# Antibody mutations against a Campylobacter DUF2018 domain protein

Target, the Campylobacter DUF2018 domain protein: MISAYANTIMSIVKDEKSIKKDALFKRMNMKESEFNESLGFLHEHAFIRLEAISDGLFEAIIVHYEGN

Starting antibody Fv, numbered sequentially along each chain: VH: EVQLVESGAEVKKPGASVKVSCKASGYTFTNYLMHWVRQAPGQRLEWMGWIRPIIGDAKYSQKFQDRVTITRDTSASTAYMELSSLRSEDTAIYYCARESNNSKLLSSGRGGSYLDYWGQGTLVTVSS VL: QSALTQPASVSGSPGQSITISCTGTSSDIGRNSYVSWFQQHPGKAPKLMLYDNRKRASGVSSRFSGSKSGNTASLTISGLQAEDEADYYCSSQLRGRIVVFGGGTKLTVL

Modelled complex:
Amino acid sequence: MISAYANTIMSIVKDEKSIKKDALFKRMNMKESEFNESLGFLHEHAFIRLEAISDGLFEAIIVHYEGN
Amino acid sequence: EVQLVESGAEVKKPGASVKVSCKASGYTFTNYLMHWVRQAPGQRLEWMGWIRPIIGDAKYSQKFQDRVTITRDTSASTAYMELSSLRSEDTAIYYCARESNNSKLLSSGRGGSYLDYWGQGTLVTVSS
Amino acid sequence: QSALTQPASVSGSPGQSITISCTGTSSDIGRNSYVSWFQQHPGKAPKLMLYDNRKRASGVSSRFSGSKSGNTASLTISGLQAEDEADYYCSSQLRGRIVVFGGGTKLTVL
């Protein structure tokens, strides 16, 4: 069973195809711990892929949709 | 304790189909992808596909996509791999393997997934 | 189907160190790829030894270490013991959770 939080996140990521994790979180009305838990669920089930990008000074995380 | 127990050895004739089962225990079956990997005698490991048990969809290796079907029964915590139109070169040990990841690394975007637990293997022999 | 390149065999004496290489293309092993290593004794299922290029699986001896540079991953076994004699496979995970394996390396402890 997929939680309502995880389904909402998945719907947004599916529409965007790729979105920065920070930008995705800003669109949510949930605690960061709940967001991270839901993102972890989506990753564990292969609905999303995470990509770290950096220039060596800071790092951004891109959330990619990996459903169909 | 995590265990993956596969069905027993099979002997098949060319042109037949085989369906191997993999019963999972010691964890929540629907929380992890299940992969199928085969190994012909004395040969390398060869990836066949995976299933996402929570919704039942699957992804297949390009080599096998026309002949393989991967399914699951969530009430039985069991995954299945069916290979049709068998040939002698399909003689192999067929493994199920669970995919896990380090969820603590998600905040950093680091770390991949890996096959942490494997079934004991099912020998399928295809001979005329 | 693509395969990662491993030497067919390596050998070493008890107490020595050996290294097994695993080379792919940039699309198989690259900057953002994660390599796993498996040990397989005759008649047994593969056992995960290392994941995420260098992290040891639970219960795996610190004699096993891993690294990755460019398109090549390496497994190093120090202090070789007789029970290390086995086949070793590397793998990389591609986009879509597709798995590609190396051809395998037979380690002989002489």

All structures and binding outcomes here were computed, not measured.

## Design 1

Heavy-chain p.Asn31Asp + light-chain p.Asn32Asp: a better predicted binder than the starting antibody. In CDR-H1, residue 31 only grazed target Glu44 and His45, before and after. In CDR-L1, Asn32 had brushed target Glu51 and Ala52, and Asp32 put a negative charge near that glutamate, normally a liability.

Elsewhere, heavy-chain Leu106 traded packing against target His43 for Leu39 and gained a backbone hydrogen bond to Lys21, while heavy-chain Arg110 settled against target Ala52. These gains may have outweighed the repulsion, though neither mutation could be credited alone. This design became the parent.

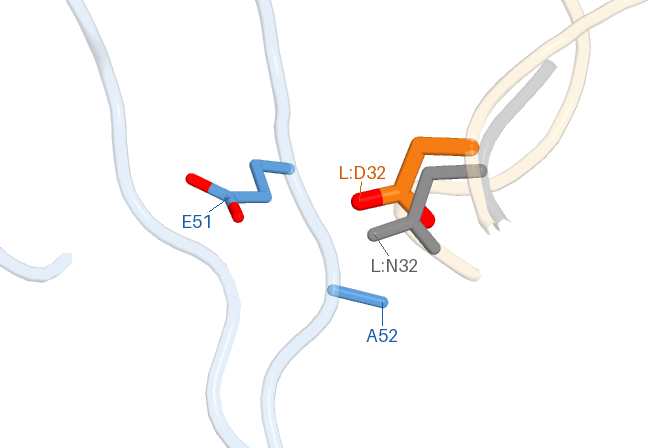
Light-chain p.Asn32Asp near target Glu51 and Ala52, with the old side chain gray, the new one orange and target residues blue. In every panel, a dashed line is a polar contact in that particular model; the text follows the consensus of the predictions, so the two can differ.

## Design 2

With light-chain p.Arg95Glu in place, the binder was predicted to fall far short of the parent. Arg95, in CDR-L3, had rested against target Arg49 despite their like charges. Glu95 lost that packing and only skimmed the acidic target Glu66. A new salt bridge from light-chain Arg97 to target Glu66 did not compensate. Arginines can stack, so the packing may have mattered more than the repulsion. The parent was kept.

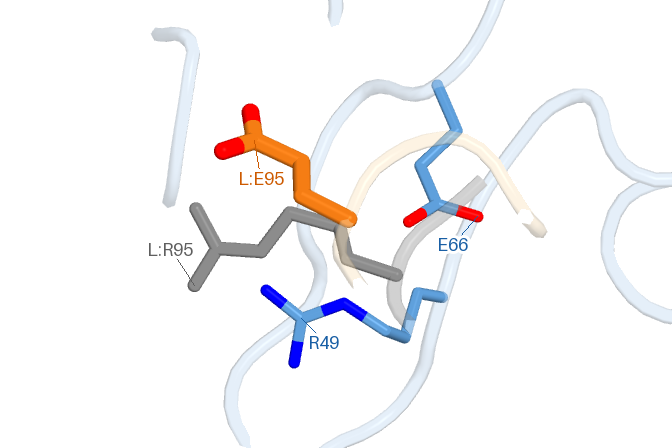
Light-chain p.Arg95Glu with target Arg49 and Glu66.

## Design 3

Heavy-chain p.Asp57Asn was evaluated next, and the result was modelled as a far tighter binder than the parent. This CDR-H2 residue gave up its hydrogen bond to target Asn68, but nearby heavy-chain Arg52 gained one to the backbone of target Glu66. Removing a negative charge near the target's acidic C-terminal end may have helped, as may the new bond. The mutation was carried forward.

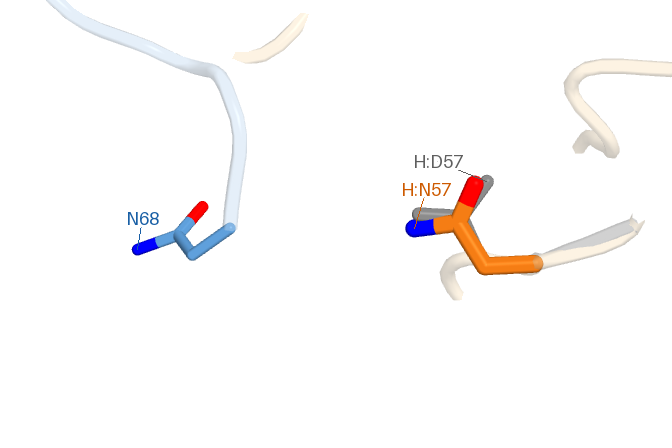
Heavy-chain p.Asp57Asn beside target Asn68.

## Design 4

The computed reading on heavy-chain p.Asp31Asn + p.Arg52Leu: probably a large loss in affinity. In CDR-H2, Arg52 had hydrogen-bonded to the backbone of target His45, Ala46 and Glu66 and lain against Phe47 and Gly67. The variant could not be placed reliably on the target. Because residue 31 merely reverted to its starting identity, suspicion fell on the leucine, whose side chain cannot donate hydrogen bonds. Both mutations were dropped.

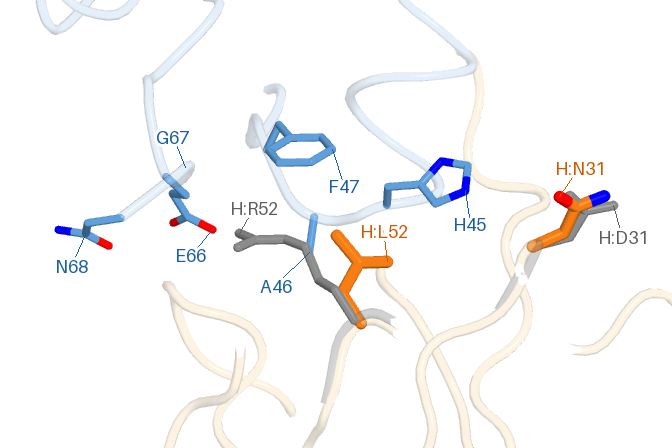
Heavy-chain p.Asp31Asn + p.Arg52Leu laid onto the parent's pose, with target His45 to Phe47 and Glu66 to Asn68.

## Design 5

With heavy-chain p.Leu33Phe, the prediction was that the antibody plausibly bound much worse. In CDR-H1, Leu33 had nestled against target His45 and Ala46, where a helix gives way to a loop. This single change left no convincing binding arrangement, suggesting a site closely fitted to leucine, with little room for a rigid ring. Leucine stayed.

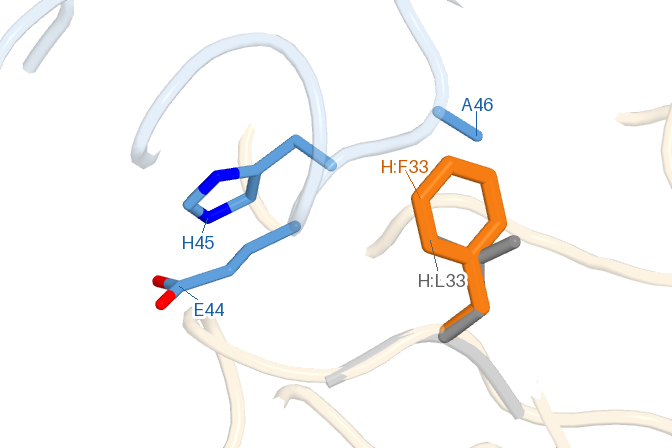
Heavy-chain p.Leu33Phe laid onto the parent's pose, with target Glu44, His45 and Ala46.

## Design 6

Light-chain p.Gly96Ala could be called neutral for predicted binding. This CDR-L3 position kept its backbone hydrogen bond to target Glu66, so the added methyl group seemed tolerated. Heavy-chain Ile54 gained packing against target Met1, while light-chain Arg97 lost a hydrogen bond to target His43. The parent was retained.

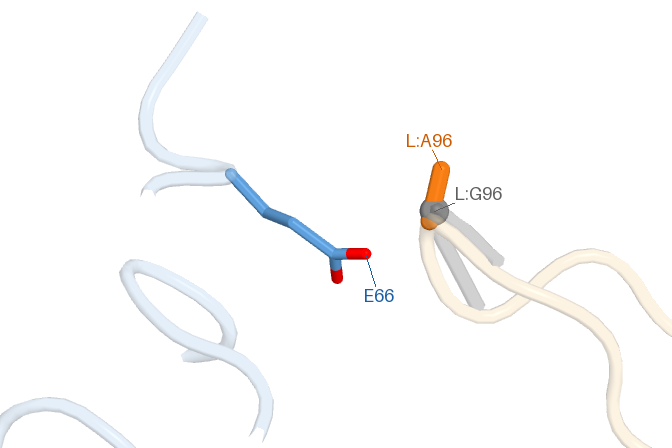
Light-chain p.Gly96Ala beside target Glu66.

## Design 7

Heavy-chain p.Glu99Leu + p.Lys104His: essentially no change in predicted binding. Neither CDR-H3 position made lasting contact with the target, before or after, which probably explained why such different side chains mattered so little. Heavy-chain Ile54 picked up packing against target Phe47 without evident benefit. Neither mutation was kept.

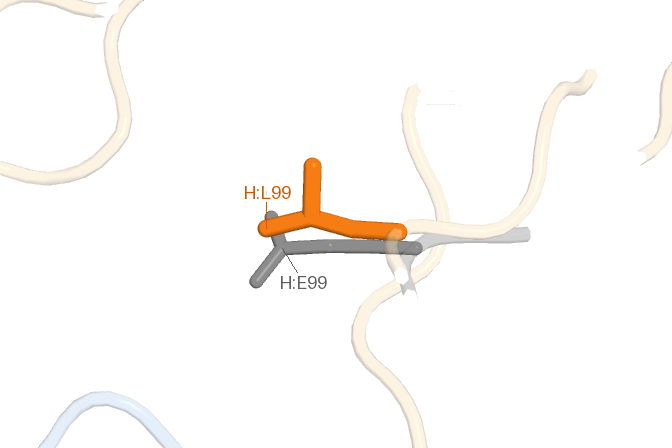
Heavy-chain p.Glu99Leu, with no target residue close enough to be drawn.

## Design 8

With heavy-chain p.Asn101Tyr + p.Ser108Phe in place, the binder was expected to underperform the parent. In CDR-H3, Tyr101 preserved the packing against target His43 and added packing and a hydrogen bond to Glu44. Residue 108 still only brushed target Ala52 and Ile61.

However, heavy-chain Leu105 came away from target His43 and Leu50, and heavy-chain Leu106 lost its backbone hydrogen bond to target Lys21 while gaining contact with His43. The added bulk may have disturbed the loop, costing more than it gained locally. The pair was discarded.

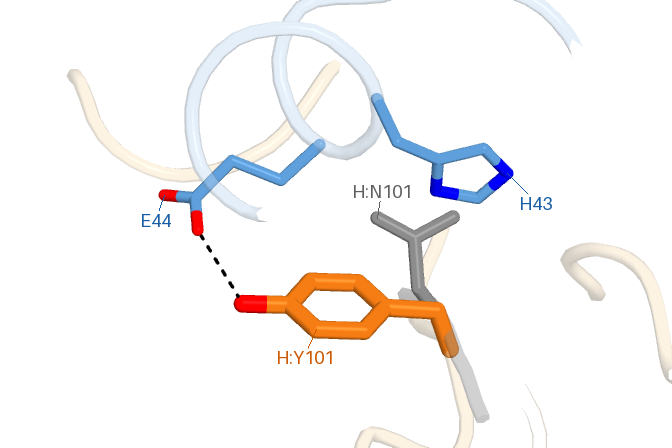
Heavy-chain p.Asn101Tyr with target His43 and Glu44.

## Design 9

The next evaluation was of heavy-chain p.Lys59Thr + light-chain p.Arg95Tyr, which gave a far looser modelled binder than the parent. In CDR-H2, Lys59 had hydrogen-bonded to the backbone of target Asn68, which the shorter threonine no longer reached. Light-chain Tyr95 still lay against target Arg49, now without charge repulsion.

Heavy-chain Trp50 gained packing against target Ala46, but hydrogen bonds disappeared between heavy-chain Gly109 and target Ala52, and between light-chain Arg97 and target His43. The lost bonds offered a likely explanation, although the mutations' effects could not be separated. The parent stood.

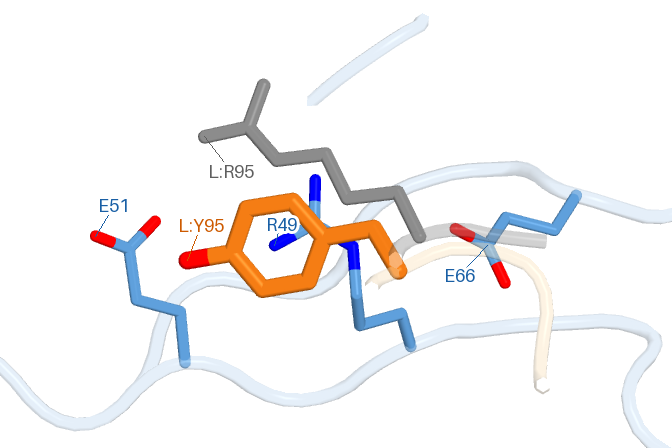
Light-chain p.Arg95Tyr with target Arg49, Glu51 and Glu66.

## Design 10

The prediction for heavy-chain p.Ile55Met: probably a steep drop in affinity. Both side chains at this CDR-H2 position touched target Phe47, so the local contact did not explain the result. In CDR-H3, Leu106 gained contact with target His43, but Leu105 left target His43 and Leu50, and Gly109 lost its backbone pairing with target Ala52. Replacing a branched side chain with a flexible one may have altered how the antibody sat. Isoleucine was retained.

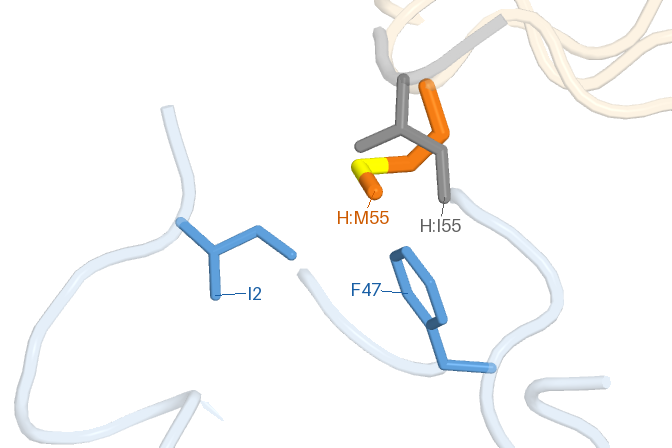
Heavy-chain p.Ile55Met with target Ile2 and Phe47.

## Design 11

With heavy-chain p.Leu106Val + p.Gly109Ile, the modelled antibody plausibly bound worse. In CDR-H3, Val106 kept contact with target Leu39 and Leu50 and reached Asn36, but lost Gly40 and the backbone hydrogen bond to Lys21. Heavy-chain Ile109 lost glycine's backbone pairing with Ala52, in a target strand, and light-chain Arg97 lost a hydrogen bond to target His43. Both new residues are beta-branched, which may have restricted the loop's shape. Neither was adopted.

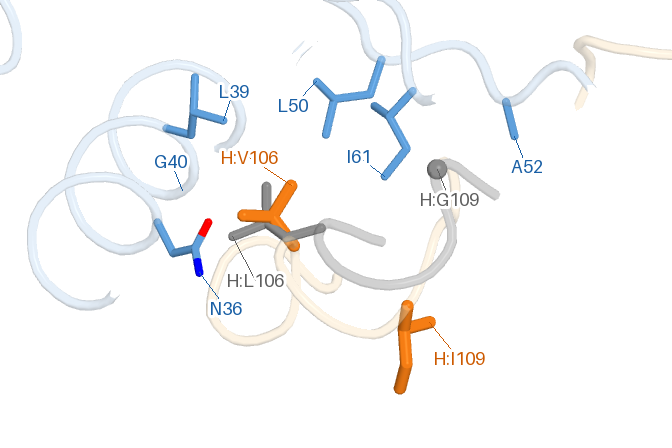
Heavy-chain p.Leu106Val + p.Gly109Ile with target Asn36, Leu39, Gly40, Leu50, Ala52 and Ile61.

## Design 12

Heavy-chain p.Leu33Tyr + p.Ser108Ile counted as a loser for predicted binding, by a wide margin. Leu33 had fitted against target His45 and Ala46, whereas Ser108 had scarcely met target Ala52 and Ile61. No dependable complex emerged. Since phenylalanine alone at position 33 had the same effect, tyrosine was the likelier cause. The parent was unchanged.

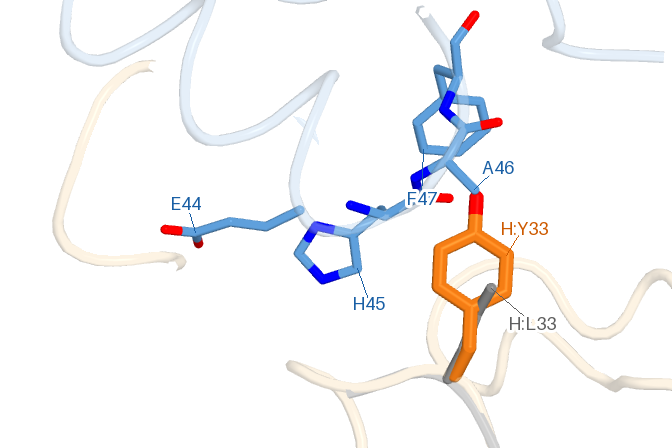
Heavy-chain p.Leu33Tyr laid onto the parent's pose, with target Glu44 to Phe47.

## Design 13

Heavy-chain p.Leu106His + light-chain p.Arg97Phe: a far worse predicted binder. Leu106 had covered target Leu39, Gly40 and Leu50, a nonpolar patch presumably less suited to histidine. In CDR-L3, Arg97 had hydrogen-bonded to target His43 and to the backbone of His43 and Ile48, which a phenyl ring cannot do. The variant's placement was too uncertain to read new contacts, and either mutation could have been responsible. Both were rejected.

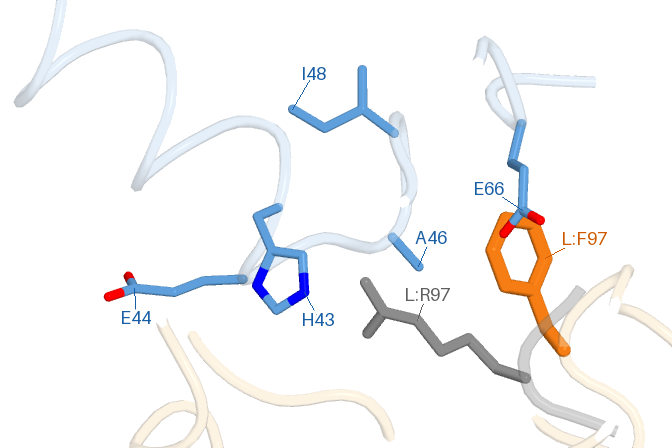
Light-chain p.Arg97Phe laid onto the parent's pose, with target His43, Glu44, Ala46, Ile48 and Glu66.

## Design 14

With heavy-chain p.Tyr32His + light-chain p.Gly96Lys in place, the binder was predicted to outbind the parent. Residue 32 of CDR-H1 had no persistent target contact in either form. Light-chain Lys96 kept the backbone hydrogen bond to target Glu66 and added packing against it, while heavy-chain Ile54 gained contact with target Phe47. A long, positive side chain beside a glutamate may have supplied what alanine had not, but lysine was never tested alone. Both mutations were carried forward.

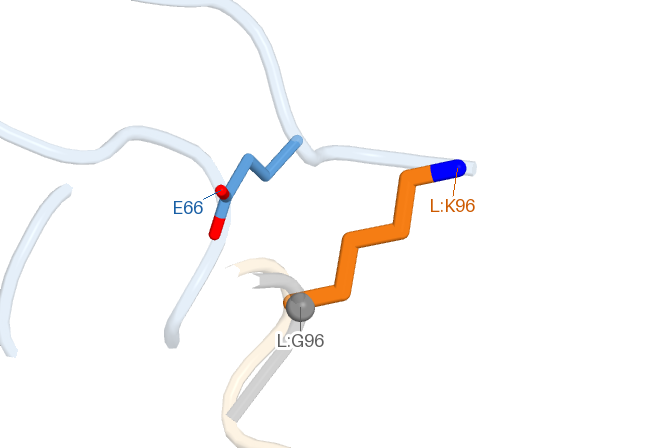
Light-chain p.Gly96Lys beside target Glu66.

## Design 15

Evaluation of heavy-chain p.Leu33Gly + light-chain p.Arg97His gave a far looser predicted binder than the parent. Glycine removed the side chain that had met target His45 and Ala46. Histidine was probably too short to reproduce arginine's hydrogen bonds to target His43 and Ile48. No trustworthy binding geometry was found, and the blame could not be apportioned. The parent was kept.

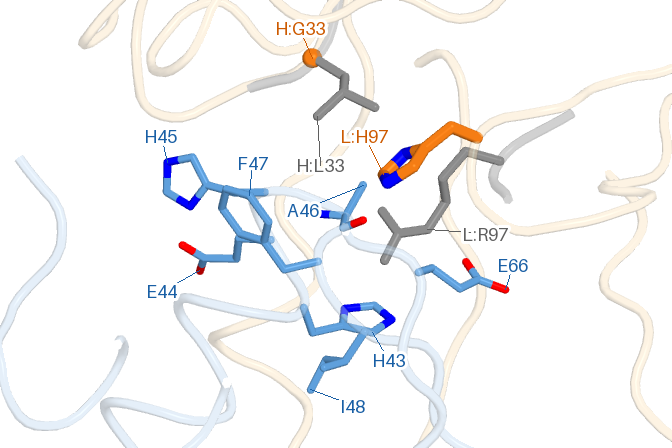
Heavy-chain p.Leu33Gly + light-chain p.Arg97His laid onto the parent's pose, with target His43 to Ile48 and Glu66.

## What the predictions favored

The best overall was design 14, predicted to bind far better than the start through a confidently modelled interface. It carried heavy-chain p.Asn31Asp + p.Tyr32His + p.Asp57Asn and light-chain p.Asn32Asp + p.Gly96Lys.

Final sequence: VH: EVQLVESGAEVKKPGASVKVSCKASGYTFTDHLMHWVRQAPGQRLEWMGWIRPIIGNAKYSQKFQDRVTITRDTSASTAYMELSSLRSEDTAIYYCARESNNSKLLSSGRGGSYLDYWGQGTLVTVSS VL: QSALTQPASVSGSPGQSITISCTGTSSDIGRDSYVSWFQQHPGKAPKLMLYDNRKRASGVSSRFSGSKSGNTASLTISGLQAEDEADYYCSSQLRKRIVVFGGGTKLTVL

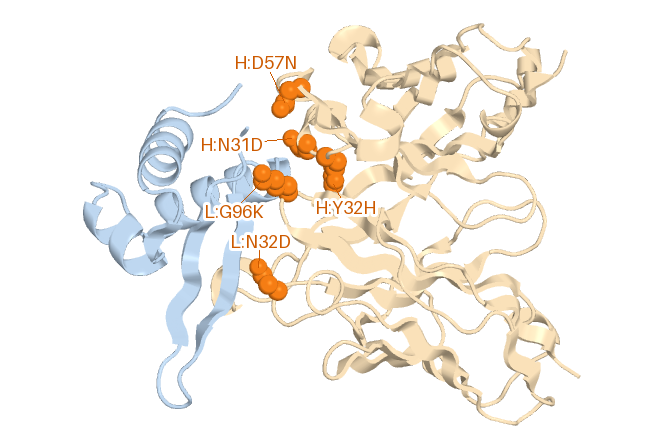
The final complex, with the target pale blue, the binder pale orange and side chains that differ from the start as orange spheres.

The predictions favored arginines at heavy-chain 52 and light-chain 97, hydrogen-bonding to the target backbone between His43 and Ile48. Around them, they favored aliphatic heavy-chain residues: Leu33 against target His45 and Ala46, Ile54 and Ile55 against target Phe47, and Leu105 and Leu106 around target Leu50. Heavy-chain Gly109 paired with the target strand at Ala52, and heavy-chain Arg110 formed a salt bridge with target Glu59.

Near the target's C-terminus, neutral asparagine was preferred to aspartate at heavy-chain 57, the only gain traced to a single mutation. Lysines at heavy-chain 59 and light-chain 96 also appeared to suit that region.

The predictions argued against an aromatic ring at heavy-chain 33, methionine at heavy-chain 55, and reversing the charge of light-chain Arg95 merely because it faced another arginine. They also disfavored designs that removed either backbone-binding arginine or gained a local contact while loosening the hold of CDR-H3.